Design review of a minibinder against prostaglandin E synthase 2

The target was prostaglandin E synthase 2 from asterids, possibly a single domain of it: MAMYFVSTKLKKKHNITDERAALYEAAETWVDALKGREFLGGAKPNLADLAVYGVLRPIRYLKSGRDMVERTRIGDWYADADA

The starting design was a 74-residue minibinder: ESALLAALKSKGSSKRTKALIIFGLILYKILDKQIENLKKKGSSSSAKEIIAGINIAKKILELAILLEILEKAN

Co-folded model of the target and the binder:
Amino acid sequence: MAMYFVSTKLKKKHNITDERAALYEAAETWVDALKGREFLGGAKPNLADLAVYGVLRPIRYLKSGRDMVERTRIGDWYADADA
Amino acid sequence: ESALLAALKSKGSSKRTKALIIFGLILYKILDKQIENLKKKGSSSSAKEIIAGINIAKKILELAILLEILEKAN
């Protein structure tokens, strides 16, 4: 019984770690795709820029979103896009 | 996506958690529709770049919501 409880807690922690890593990787992939441009659409945002911005705005209220913004370069992008 | 649906069907979810999952699913479907519309207009290089960006947005949305749910399910 205790062995199954410990195994279940380890699976939950491992899943959280994997999902966090995937989230940060996705955020860095977005910044990498910009290739130094202000927006994916160049000087003006395209539909993808609006989609990412629209996703970032609500998830900033979540702990996972705050952590992503603090830990990855997408936070810098979001701050510039908001300006 | 199926992970979000499974979490929504959970009896132990709070109203706030269910609202977050529903919001995420709606936004996810909106982004999917935008990708489908771009594919119907043809596969130009600019359209492919936009689709890739929207797919990144979808991944960020799904993972952020799933991670929040996993932390709260404790």

The site was largely helical and nonpolar. The binder's third helix ran along it, with Ile56 against target Thr29 and Trp30, Ile60 among target Leu23, Ala26, Val55 and Met68, and Ala64 beside target Leu23 and Ile59. Toward its two ends, binder Glu49 and Glu71 formed salt bridges with target Arg37 and Arg20, respectively. The binder's second helix covered an adjoining strip, from target Leu47 to Leu62.

All structures and binding effects described here were computed, and none was measured. Each round introduced mutations into the working design, meaning the best binder up to that point.

Round 1. Glutamate 49 was changed to aspartate, leucine 61 to methionine and alanine 64 to leucine. Of the starting design and this variant, the better predicted binder was the starting design. The shorter Asp49 lost the salt bridge to target Arg37, while Met61 still met target Val55. Leu64 kept the alanine's neighbours but lost its backbone hydrogen bond to target Ser64. Either polar loss could have contributed.

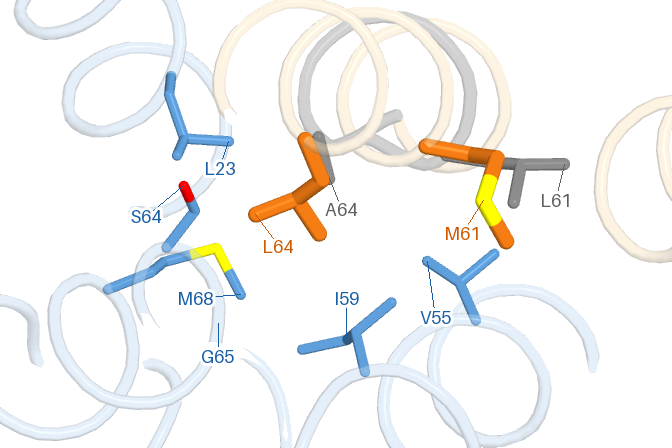
Alanine 64 to leucine and leucine 61 to methionine near target Leu23, Val55, Ile59 and Ser64, with old side chains gray, new ones orange and target residues blue. Throughout, dashed lines are the polar contacts of just the one model drawn; the text counts only contacts that most of the models share.

Round 2. Serine 10 was changed to lysine and lysine 29 to serine. The variant was expected to bind more tightly than the working design, and both mutations were carried forward. Neither position, in the binder's first and second helices respectively, had a lasting contact with the target before or after, so the interface did not explain the gain.

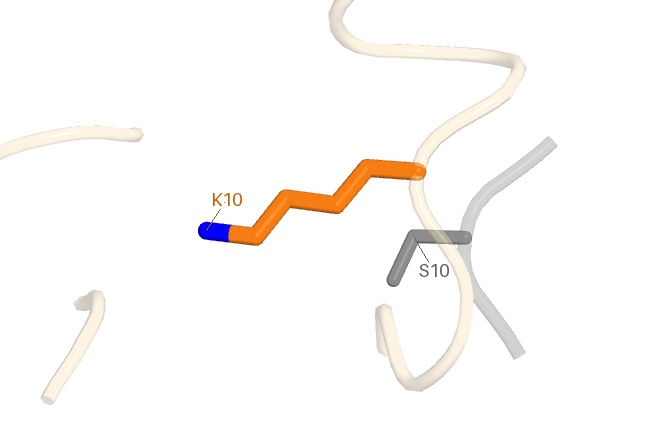
Serine 10 to lysine, with no target residue near enough to be drawn.

Round 3. Glutamate 49 to aspartate was combined with isoleucine 56 to leucine and alanine 73 to leucine. Against the working design, predicted binding was weaker. Leu56 added a contact with target Ala26, but Leu73 gave up a backbone hydrogen bond to target Lys12, and Asp49 again failed to pair with target Arg37. The repetition suggested that glutamate's extra reach mattered, although it was never tested alone.

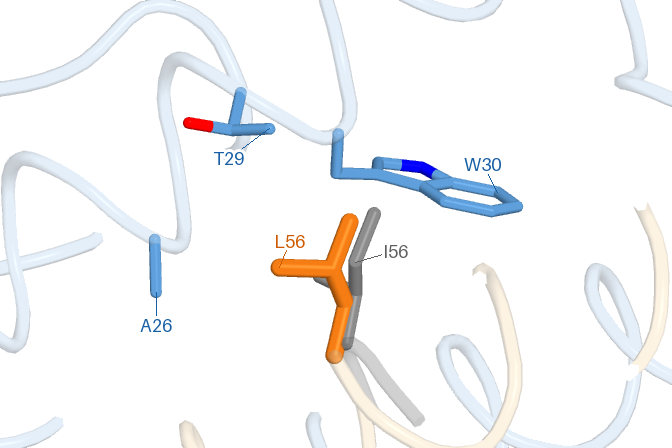
Isoleucine 56 to leucine beside target Ala26, Thr29 and Trp30.

Round 4. Leucine 38 was changed to valine and glutamate 68 to glutamine. The pair appeared beneficial to predicted binding and joined the working design. Val38, like the leucine, only grazed target Leu47. Gln68 retained the contact with target Leu62 and the hydrogen bonds to the backbone of target Lys63 and Ser64. These unchanged contacts left the gain unexplained, though a neutral amide generally costs less to bury than a carboxylate.

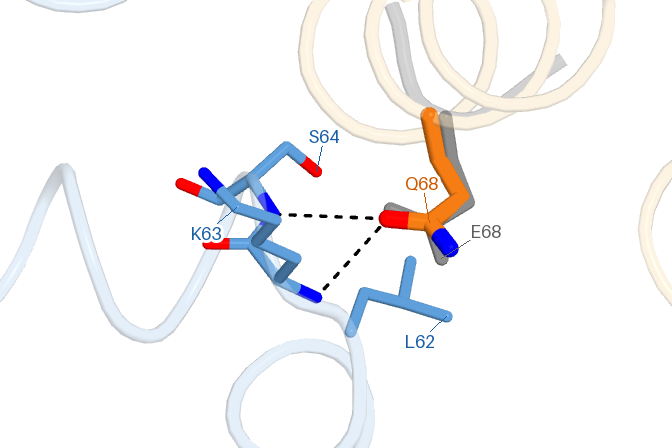
Glutamate 68 to glutamine beside target Leu62, Lys63 and Ser64.

Round 5. Glycine 53 was changed to glutamine and leucine 66 to valine. The variant's computed affinity was far lower than the working design's, and it could not be placed reliably on the target. Gly53 had lain just within reach of target Trp30, Leu40, Ala48 and Val52, whereas Leu66 had no regular partner. A long side chain at position 53 plausibly found too little room.

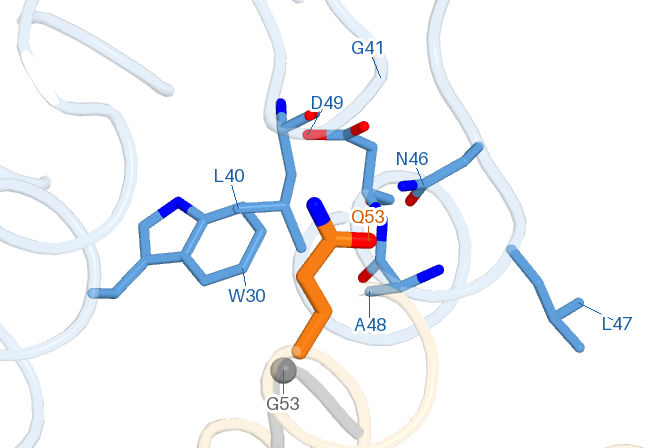
Glycine 53 to glutamine, overlaid on the earlier design's pose, near target Trp30, Leu40 and Ala48.

Round 6. Glycine 53 was changed to methionine, leucine 67 to aspartate and glutamine 68 to leucine. Of the two designs, the working design was by far the better predicted binder. The variant gave no trustworthy bound structure, and each mutation offered a possible cause. Methionine added bulk at a close approach, aspartate put a charge where leucine had met target Ile16, Arg20 and Ser64, and Leu68 had no side-chain group for hydrogen bonding.

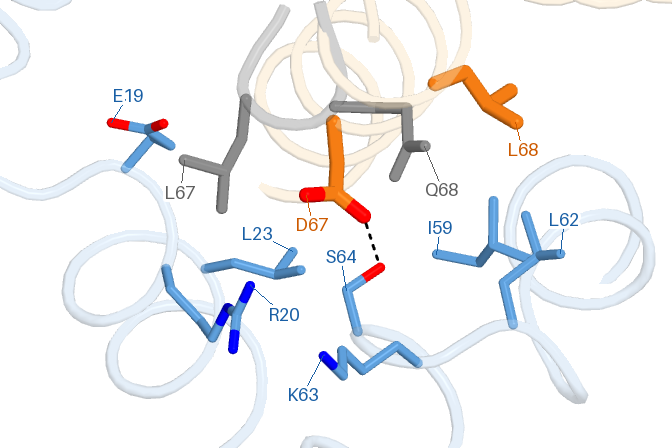
Leucine 67 to aspartate and glutamine 68 to leucine near target Arg20, Leu62, Lys63 and Ser64.

Round 7. Leucine 31 was changed to isoleucine and alanine 64 to glycine. The variant was expected to bind much less tightly than the working design. Gly64 preserved the backbone hydrogen bond to target Ser64 but, lacking a methyl group, lost target Leu23 and Ile59. Glycine also tends to destabilize helices. On the binder's second helix, position 31 lost target Ala51 and Leu27 lost target Val55, so packing thinned along both helices.

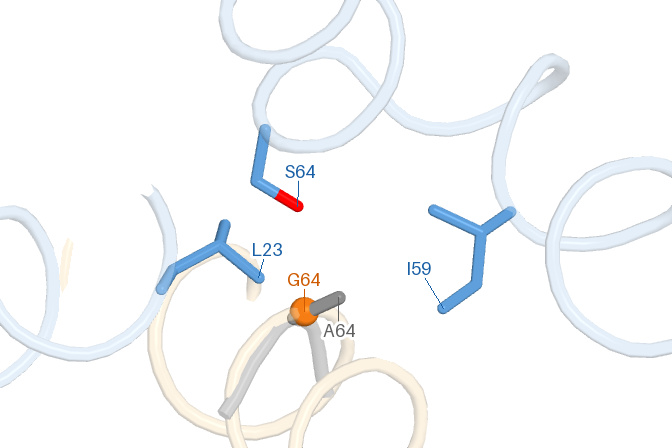
Alanine 64 to glycine beside target Leu23, Ile59 and Ser64.

Round 8. Isoleucine 60 was changed to serine and isoleucine 65 to leucine. Against the working design, modelled binding was far weaker, with no dependable placement. Ile60 had nestled among target Leu23, Ala26, Val55 and Met68, while Ile65 had only brushed target Leu62. The likelier cause was therefore the small, polar serine, a poor substitute in that hydrophobic cluster.

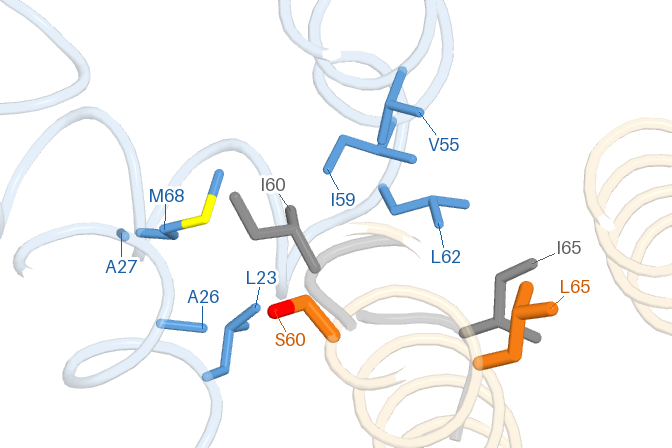
Isoleucine 60 to serine and isoleucine 65 to leucine, overlaid on the earlier design's pose, near target Leu23, Val55, Leu62 and Met68.

Round 9. Glycine 53 was changed to alanine and alanine 64 to glutamate. Together they appeared highly detrimental to predicted binding. Ala53 reached target Trp30, and Glu64 formed hydrogen bonds with target Ser64 and Gly65. However, position 64 lost target Leu23, and binder Gln68 traded its bonds to the target backbone for one to the target's Ser64 side chain. The new bonds may not have repaid the cost of crowding a charge against target Ile59 and Leu62.

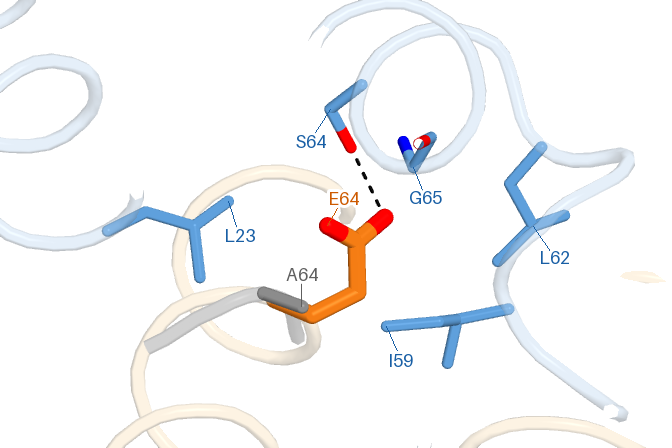
Alanine 64 to glutamate among target Leu23, Ile59, Leu62, Ser64 and Gly65.

Round 10. Leucine 31 was changed to phenylalanine and leucine 67 to alanine. Compared with the working design, the variant's predicted affinity was lower. Phe31 reached target Val55 as well as Ala51, but binder Leu27 lost its own contact with that valine. Ala67 lost target Ile16 and only skimmed target Arg20 and Ser64, suggesting that it was too short to fill the leucine's place.

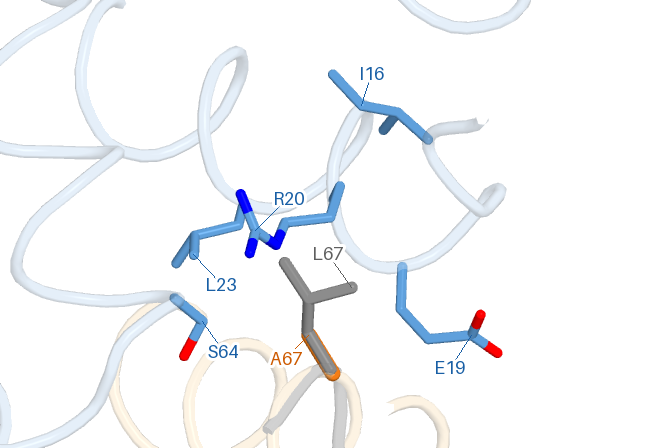
Leucine 67 to alanine near target Ile16, Glu19, Arg20 and Ser64.

Round 11. Phenylalanine 23 was changed to tryptophan, leucine 61 to methionine and alanine 73 to tyrosine. Between this variant and the working design, the better computed binder was the working design, by a wide margin. Trp23 still rested on target Pro58 and Met61 on target Val55, while Tyr73 gained target Lys12. The contacts did not account for so large a drop.

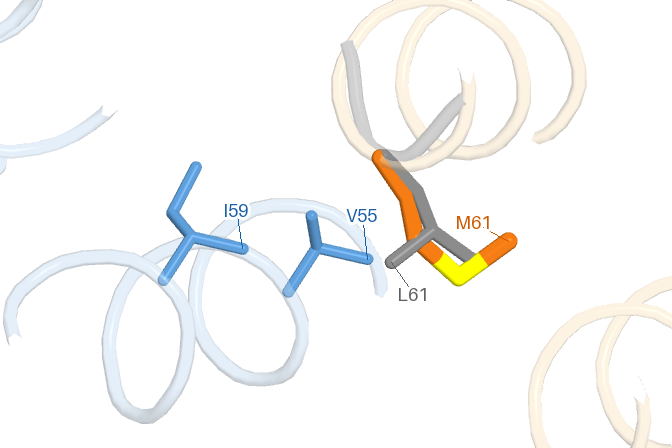
Leucine 61 to methionine beside target Val55 and Ile59.

Round 12. Lysine 59 was changed to isoleucine and leucine 67 to phenylalanine. The variant was predicted to bind far less tightly than the working design. Ile59 made only faint contact with target Ala26, and Phe67 exchanged target Ile16 for Glu19 and Leu23. The binder shifted, separating its Leu20, Ile50 and Ile60 from target Leu62, Asn46 and Met68, respectively. The rigid ring may have levered it out of position.

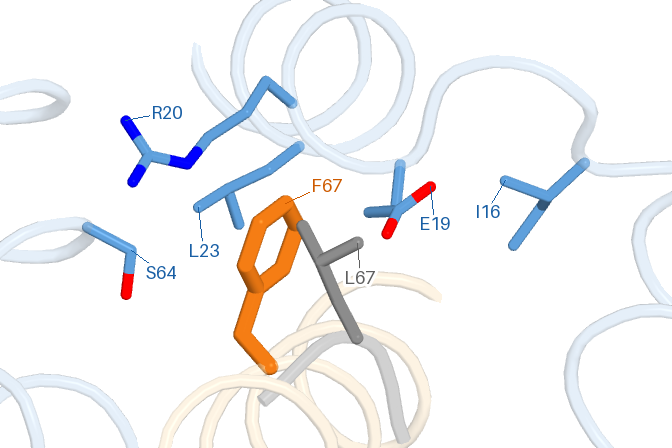
Leucine 67 to phenylalanine near target Ile16, Glu19, Arg20 and Leu23.

Round 13. Glutamine 34 was changed to glutamate and leucine 70 to isoleucine. Relative to the working design, predicted binding was much weaker, and the bound arrangement was uncertain. Gln34 had lightly touched target Leu47, and Leu70 had lain against target Asn15, Ile16 and Glu19. A new charge near a nonpolar residue or branching close to the helix backbone might have interfered, but the two could not be separated.

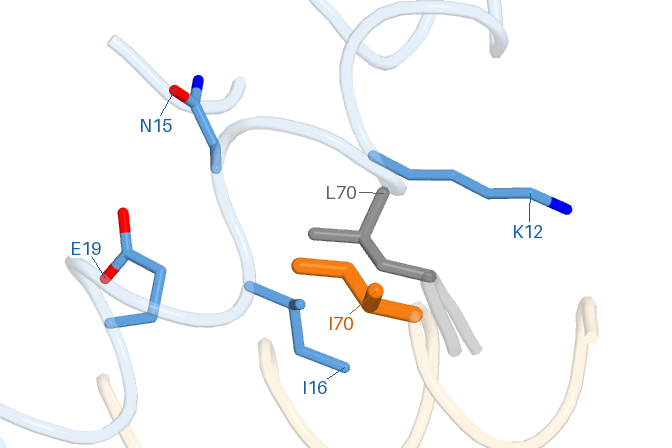
Leucine 70 to isoleucine near target Lys12, Asn15, Ile16 and Glu19.

Round 14. Leucine 27 was changed to methionine and isoleucine 56 to proline. The pair appeared severely detrimental to modelled binding. Pro56 still met target Thr29 and Trp30, but the binder moved: position 27 switched from target Val55 to Ala51, and binder Leu20, Phe23 and Leu31 all left their former partners. Proline cannot donate a helical backbone hydrogen bond, so distortion of the third helix was a reasonable inference.

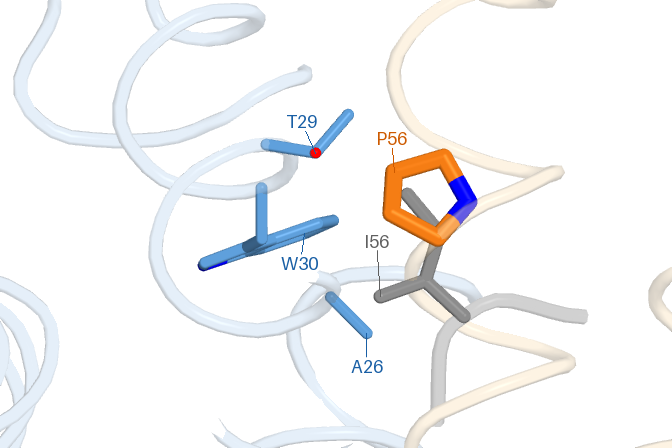
Isoleucine 56 to proline beside target Ala26, Thr29 and Trp30.

Round 15. Arginine 16 was changed to lysine and leucine 67 to isoleucine. The variant's affinity, as computed, was lower than that of the working design. Binder position 16 had no persistent target contact in either form. Ile67 gained target Glu19 and Leu23 but lost target Ile16. Alanine and phenylalanine had lost that same contact, suggesting that leucine's particular shape mattered here.

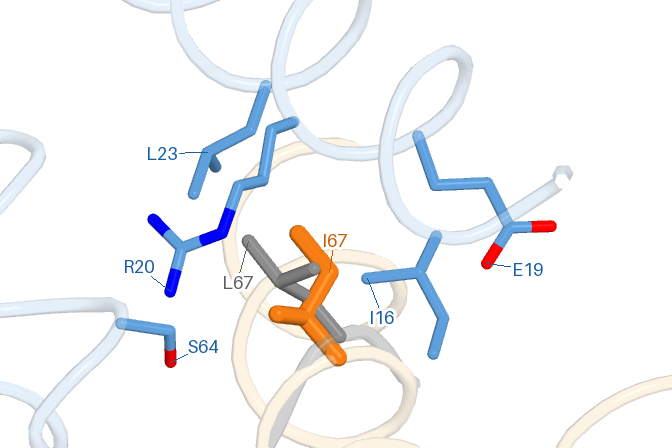
Leucine 67 to isoleucine near target Ile16, Glu19, Arg20 and Leu23.

Round 16. Glycine 12 and asparagine 37 were each changed to alanine, and leucine 66 to tyrosine. Of the working design and this variant, the better predicted binder was the variant, and all three mutations were kept. Tyr66 settled against target Glu19, where leucine had made no stable contact. Neither alanine engaged the target. The ring may have extended the interface, and the alanines may have steadied the binder's fold, but no single contribution was isolated.

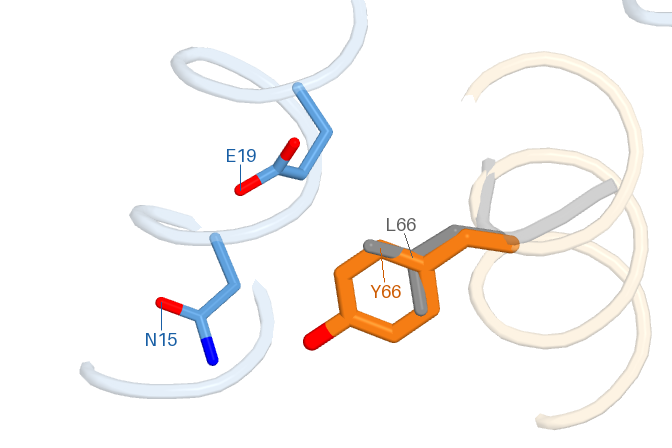
Leucine 66 to tyrosine beside target Asn15 and Glu19.

The best design carried the mutations of rounds 2, 4 and 16, had a confidently modelled interface, and was predicted to bind far better than the start: ESALLAALKKKASSKRTKALIIFGLILYSILDKQIEAVKKKGSSSSAKEIIAGINIAKKILELAIYLQILEKAN

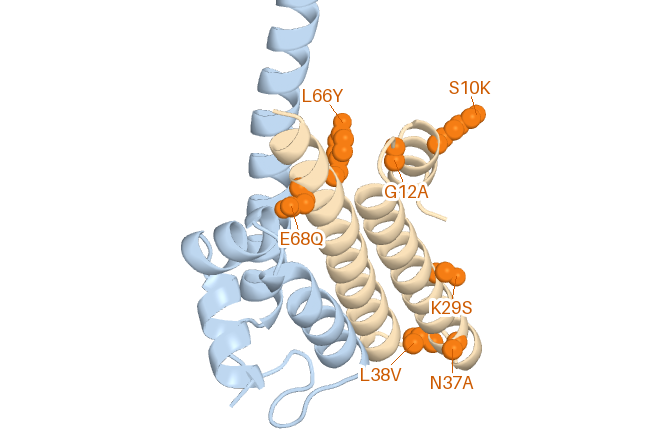
The final complex, with the target pale blue, the binder pale orange and side chains that differ from the start as orange spheres.

Overall, the predictions favored an unbroken third helix with a closely fitted nonpolar face. Binder Ile56, Ile60 and Leu63 covered the patch around target Leu23, Ala26 and Trp30, while binder Ile54, Ala57 and Leu61 covered target Leu47 through Val55, supported by the second helix's Leu20, Phe23, Leu27 and Leu31. Size seemed as important as hydrophobicity: every variant that replaced binder Gly53, Ala64 or Leu67 fared worse, although each carried other mutations too.

Around that face, the favored binder had glutamates at 49 and 71 reaching target Arg37 and Arg20, a glutamine at 68 bonding to the target backbone, a tyrosine at 66 over target Glu19, and a leucine at 70 against target Asn15 and Ile16. Predicted gains came from mutations at the rim or away from the interface. The predictions argued against bulk at binder positions 53 and 64, glycine at 64, polar or charged side chains at 60, 64 and 67, a shortened acid at 49, and proline within the main binding helix.